Engineer: The target is a RelE/ParE family toxin from a type II toxin-antitoxin system of a Deltaproteobacteria bacterium: MRRYVLGPHFVRDFRALEALMSPADMETFDALLAAIVRDPESPQRVPSFYDPIRPSWLRRADPFLVHYAFNAERDEVAFLNLFRRR

The starting design is a 92-residue minibinder: GVLPSEVPEKLVEFAIENLSKEEAQYKDYEVPKEVSQKELAKRIQNKFEENGFDKLDAESDLLVFEKGDYAIMINIREEGEIYKVQISVSKV

Modelled complex:
Amino acid sequence: MRRYVLGPHFVRDFRALEALMSPADMETFDALLAAIVRDPESPQRVPSFYDPIRPSWLRRADPFLVHYAFNAERDEVAFLNLFRRR
Amino acid sequence: GVLPSEVPEKLVEFAIENLSKEEAQYKDYEVPKEVSQKELAKRIQNKFEENGFDKLDAESDLLVFEKGDYAIMINIREEGEIYKVQISVSKV
């Protein structure tokens, strides 16, 4: 399995949202993170332009939007932010 | 540069202009430090909400909104005597 890290903002986002997640929400969330770790260069990702030096990406599985970076040299995903849409 | 009084409207105009684009769009602004970063972020948040964007996150350095299938991210960074304000508009 590819390495990943959970950034401090991502952890805070998850903690704030966890109490509001239904079991279906949790399943969707887990699947989205797994999909990102499995294929961080998926054509479903879109650039965020958050950091001009370090590229980062957005990927969606309703109601969630995940902001992450991928370091191809280290083969590592860093989860940066988590948002709940709606 | 763009003044703090002007930049919230310019960011909203950029976002609206790009809500039809398939590829992500971005733009940078240089804003003189005439107000605090928190005040600048608050003005931007208020302007986006007044224009029908839904807030997903609002911190002094990162604002995130949505409208339709679009995510709007606004990053505010201090660089010496200015703020660098970057906006991106991405179809997600």

Where do they meet?

Analyst: Mostly along the binder's strands. They cover a target loop from Val46 to Pro52 and a largely hydrophobic patch of Leu58, Leu65, His67 and Phe83. The target also presents charges at Arg12, Asp13, Arg60 and Arg85. All structures and outcomes here are computed predictions for the interface, not measurements.

Engineer: What does the binder substitution D57K do?

Analyst: Asp57 rests against target Phe83, near the like charge of Asp13. The mutant's predicted affinity is higher, so it becomes the reference, the design that substitutions are built on and compared with. Lysine keeps the Phe83 contact, forms a salt bridge with Asp13 and hydrogen-bonds to target Asn81. Turning repulsion into attraction probably outweighs having target Arg12 nearby.

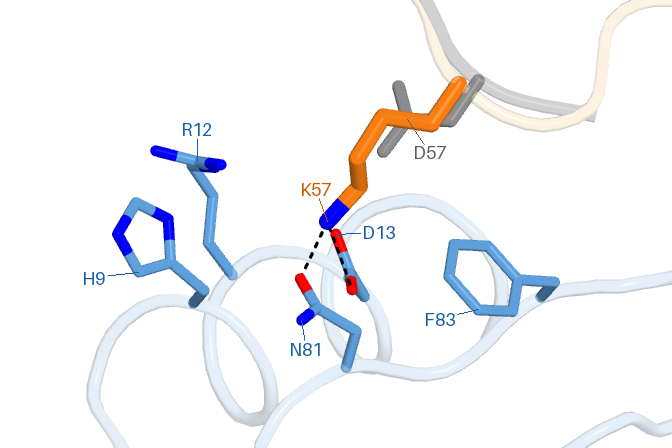
D57K, old side chain gray and new orange, with target His9, Arg12, Asp13, Asn81 and Phe83 in blue. Each close-up shows one of several predicted models, with close polar atoms joined by dashes; the text goes by what most predictions agree on, which may be fewer bonds.

Engineer: And G1H with D28I?

Analyst: Neither Gly1 nor Asp28 has a steady target contact. Predicted affinity is about unchanged, and the reference stays. The new residues make no steady contact either.

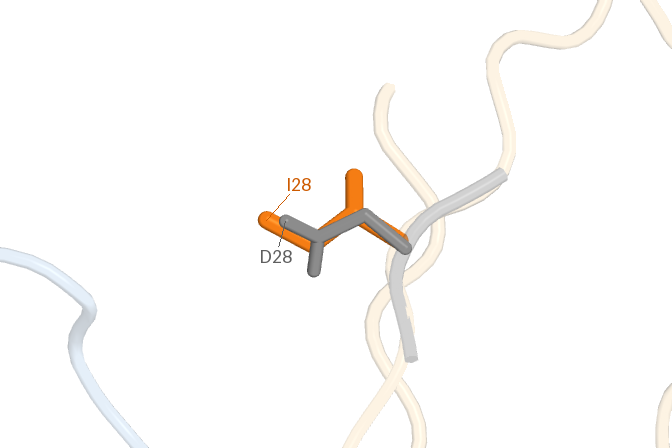
D28I, with no target residue close enough to draw.

Engineer: What about A24S with Q86V?

Analyst: Ala24 touches target Pro47, while Gln86 lies against target Tyr50 and hydrogen-bonds to its backbone. This mutant scores above the reference and replaces it. Ser24 bonds to the Pro47 backbone and also reaches target Phe49, while Val86 and binder Tyr26 now meet target Pro52. Either substitution could supply the gain.

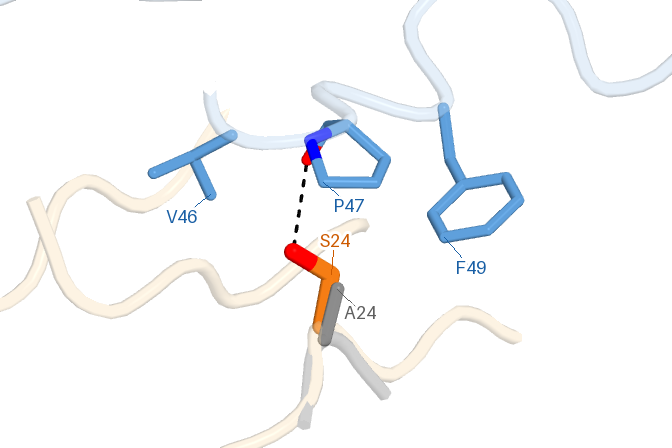
A24S beside target Val46, Pro47 and Phe49.

Engineer: Y26A with S90A?

Analyst: Tyr26 lies against target Phe49 and Pro52, and Ser90 hydrogen-bonds to the backbone of target Pro47. The predicted effect is negative. Ala26 retains only Phe49, and Ala90 merely grazes the target. Lost ring packing, the lost hydroxyl or both may be responsible.

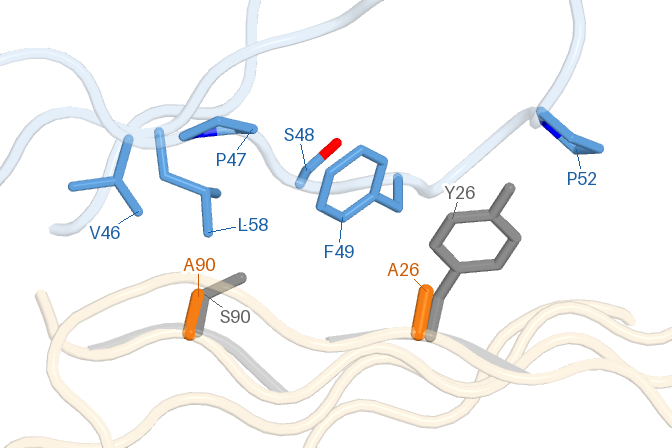
Y26A and S90A with target Pro47, Phe49, Pro52 and Leu58.

Engineer: How does L56A fare?

Analyst: Leu56 sits against target Phe83 and Arg85. Predicted affinity is far lower. Alanine has no steady contact, and binder Glu66 and Asn75 lose hydrogen bonds to the target backbone. Leucine's nonpolar bulk appears to anchor this region.

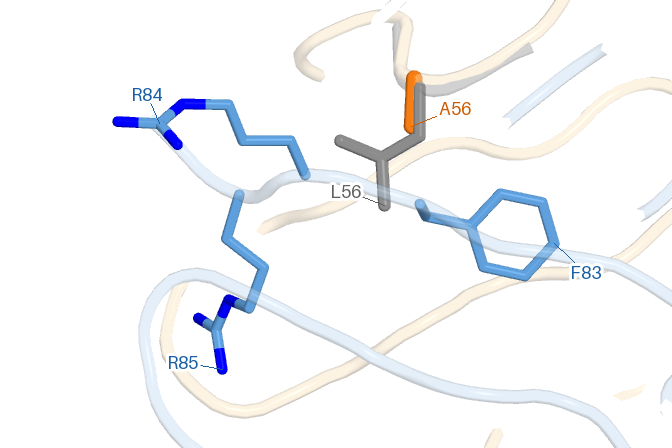
L56A near target Phe83, Arg84 and Arg85.

Engineer: What about D28I with E66S?

Analyst: Asp28 has no steady partner. Glu66 contacts target Arg85, forms a salt bridge with it and bonds to the backbone of target Arg86. The predicted effect is positive, and both substitutions enter the reference. Ile28 only brushes target Pro52, Ser66 only brushes Arg85, and binder Val92 gains packing against target Arg60. These contacts do not readily explain the gain, but the salt bridge seems dispensable.

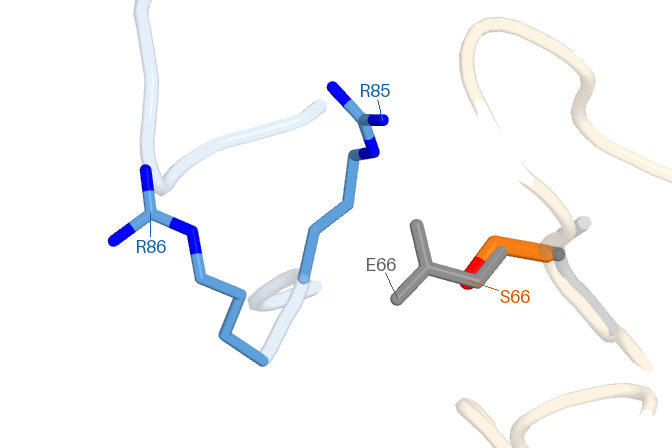
E66S beside target Arg85 and Arg86.

Engineer: L56Q with N75I?

Analyst: Leu56 contacts target Phe83 and Arg85, and Asn75 touches target Tyr50. The mutant is expected to be a much weaker binder. Gln56 bonds to the Arg85 backbone but leaves Phe83. Ile75 keeps Tyr50, while binder Met73 and Val86 lose contacts. As with L56A, uncovering Phe83 is a plausible cause, though N75I may contribute.

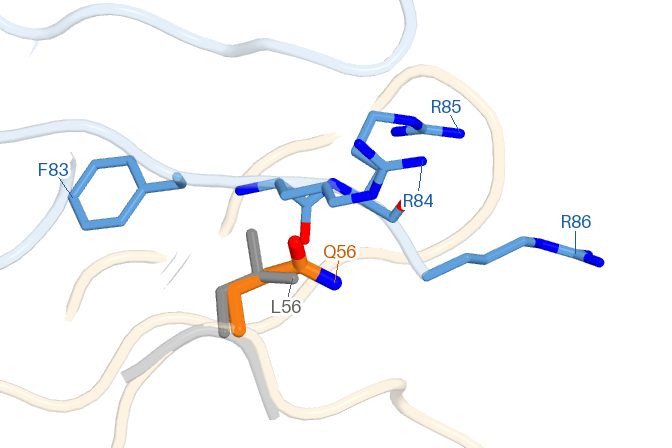
L56Q with target Phe83, Arg84, Arg85 and Arg86.

Engineer: What happens with S24G and D69G?

Analyst: Ser24 touches target Pro47 and Phe49 and bonds to the Pro47 backbone; Asp69 forms a salt bridge with target Arg60. The pair scores below the reference. The hydrogen bond and salt bridge both vanish, and the glycines may also loosen their loops.

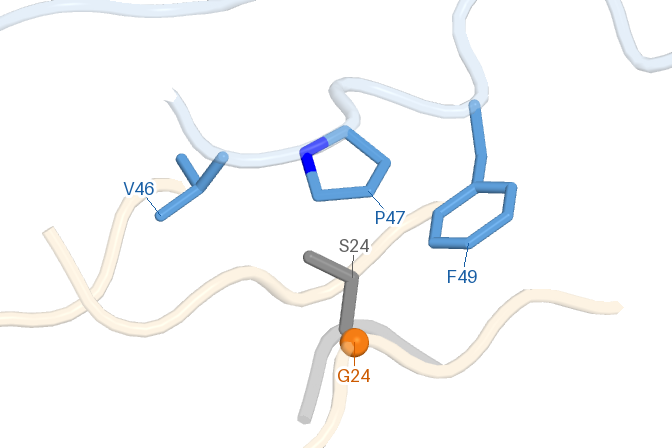
S24G near target Val46, Pro47 and Phe49.

Engineer: And S24R with V64I?

Analyst: Ser24 holds that same target loop, and Val64 meets target Phe83. Predicted affinity is much lower. Arg24 still touches the loop but lacks the hydrogen bond, Ile64 keeps Phe83, and binder Tyr26 loses target Pro52. Either larger side chain might disturb a close fit.

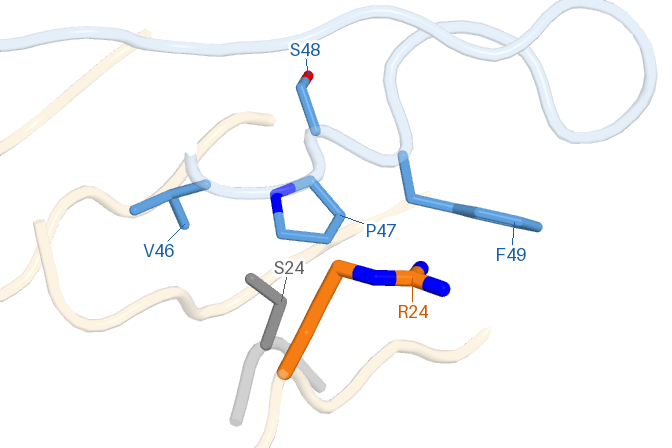
S24R with target Val46, Pro47, Ser48 and Phe49.

Engineer: A71M with V92D?

Analyst: Ala71 skims target Leu58 and Leu65. Val92 nestles against both and against target Arg60, which its backbone hydrogen-bonds. The predicted effect is strongly negative. Met71 reaches both leucines and target Phe83, while Asp92 leaves the leucines and forms salt bridges with target Arg60 and Arg85. A charge beside this hydrophobic patch may be costly, or methionine may crowd it.

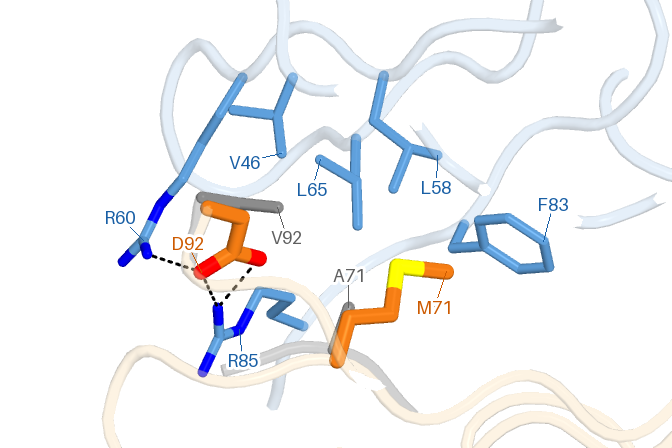
A71M and V92D with target Leu58, Arg60, Leu65, Phe83 and Arg85.

Engineer: What does S24N do alone?

Analyst: Ser24 has its contacts with target Pro47 and Phe49, including the backbone hydrogen bond. This mutant is expected to be a weaker binder. Asparagine keeps the packing but loses the bond, suggesting that serine's short reach matters more than polarity alone.

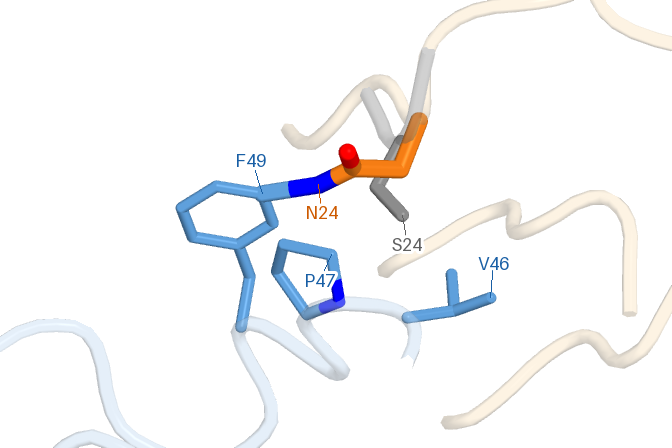
S24N beside target Val46, Pro47 and Phe49.

Engineer: And V64Y?

Analyst: Val64 rests against target Phe83. The mutant scores far below the reference. Tyrosine touches Phe83 and adds target Leu65, but binder Val92 loses its packing against target Arg60. The ring is probably too large for this space.

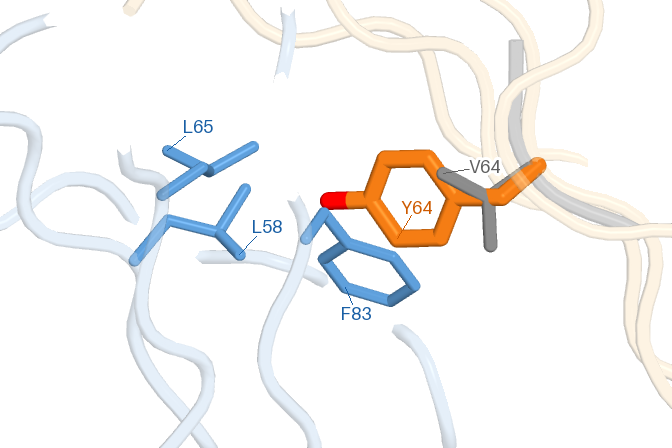
V64Y with target Leu58, Leu65 and Phe83.

Engineer: How about K57V with V64P?

Analyst: Lys57 engages target Asp13, Asn81 and Phe83, and Val64 shares Phe83. Predicted affinity is far lower. The contacts rearrange: Val57 meets target Leu17 and pairs backbones with target Arg84, while Pro64 stays on Phe83. Losing the salt bridge may hurt, and proline, which lacks a backbone NH, may distort its strand.

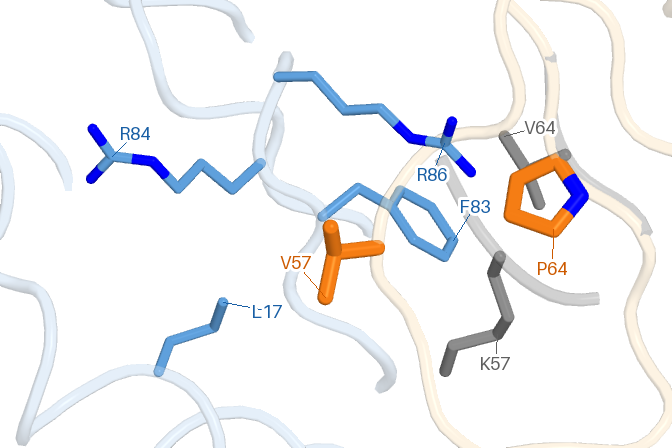
K57V and V64P, the old binder laid onto the new pose, with target Leu17, Phe83, Arg84 and Arg86.

Engineer: N75D with S88N?

Analyst: Asn75 touches target Tyr50; Ser88 touches target Phe49 and bonds to the backbone of target Ser48. The predicted effect is negative. Asp75 switches to Phe49, and Asn88 keeps serine's contacts while adding a bond to the target Pro47 backbone. A carboxylate against an aromatic ring may cost more than that bond returns, though neither substitution is isolated.

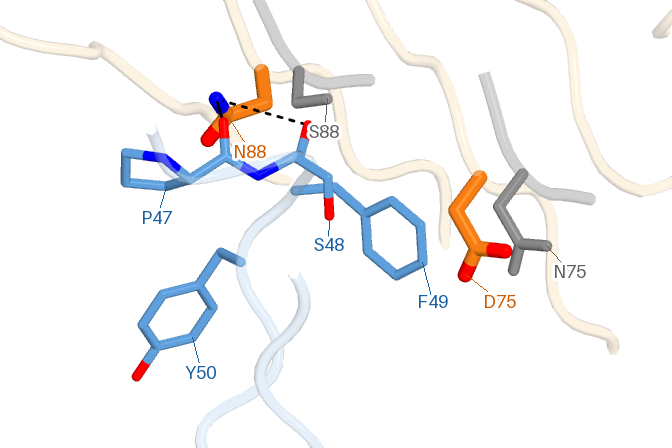
N75D and S88N with target Pro47, Ser48, Phe49 and Tyr50.

Engineer: What about Y26V with N46D?

Analyst: Tyr26 spans target Phe49 and Pro52, whereas binder Asn46, in a helix, has no steady target contact. A much weaker binder is expected. Val26 keeps only Phe49, Asp46 gains no partner, and binder Ser24 loses packing against target Pro47. As in the Y26A mutant, the missing ring is a likely cause, but an effect of Asp46 remains possible.

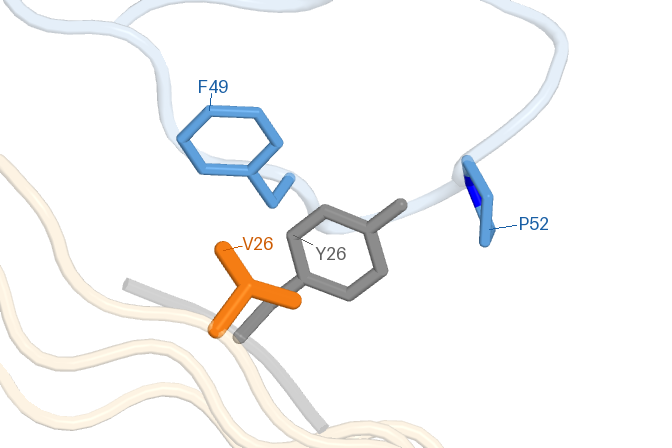
Y26V beside target Phe49 and Pro52.

Engineer: And M73I with K91R?

Analyst: Met73 reaches target Tyr50, Leu58 and His67, while Lys91 grazes target Val46. The mutant scores below the reference. Ile73 retains only Leu58, and Arg91 stays as peripheral as lysine. The shorter, branched isoleucine probably cannot match methionine's reach.

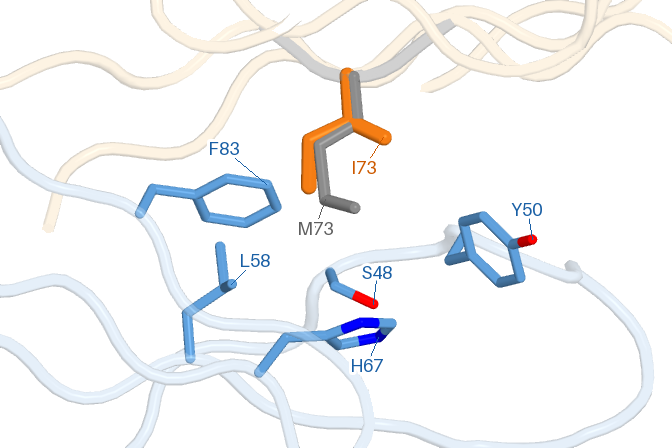
M73I with target Tyr50, Leu58, His67 and Phe83.

Engineer: Which design is best overall?

Analyst: The one carrying A24S, D28I, D57K, E66S and Q86V. Its predicted affinity is far higher than the starting design's, and its interface is modelled with confidence: GVLPSEVPEKLVEFAIENLSKEESQYKIYEVPKEVSQKELAKRIQNKFEENGFDKLKAESDLLVFSKGDYAIMINIREEGEIYKVVISVSKV

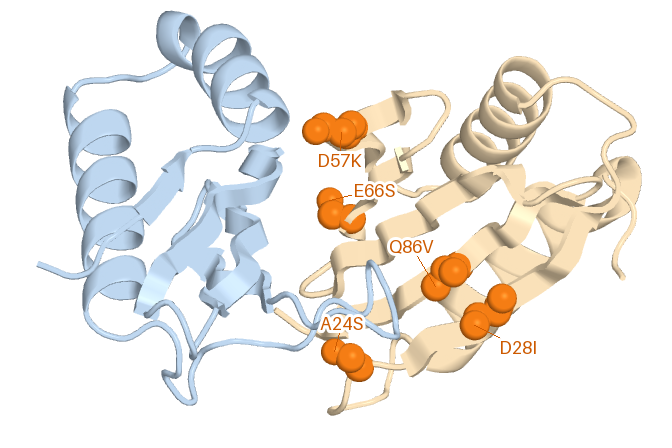
The final complex, target pale blue and binder pale orange, with side chains that differ from the start as orange spheres.

Engineer: So what does this target want from a binder?

Analyst: The predictions favor well-fitted nonpolar side chains over its hydrophobic patch: binder Leu56 and Val64 at target Phe83, a long, flexible Met73 across target Tyr50, Leu58 and His67, and Val92 at target Leu58 and Leu65. Along the target loop, they favor an aromatic ring at binder position 26 and small hydroxyls at 24, 88 and 90 that bond to its backbone. Near target Asp13, they favor a positive residue at binder position 57. The evidence is cleanest at 24, 56, 57 and 64, where single substitutions isolate the effect; the rest is inferred from pairs.

They disfavor a small or polar residue at binder position 56, extra bulk at 24 or 64, proline in the strand at 64, and probably acidic residues at 75 or 92. An added salt bridge or hydrogen bond is a doubtful trade wherever it gives up close hydrophobic packing.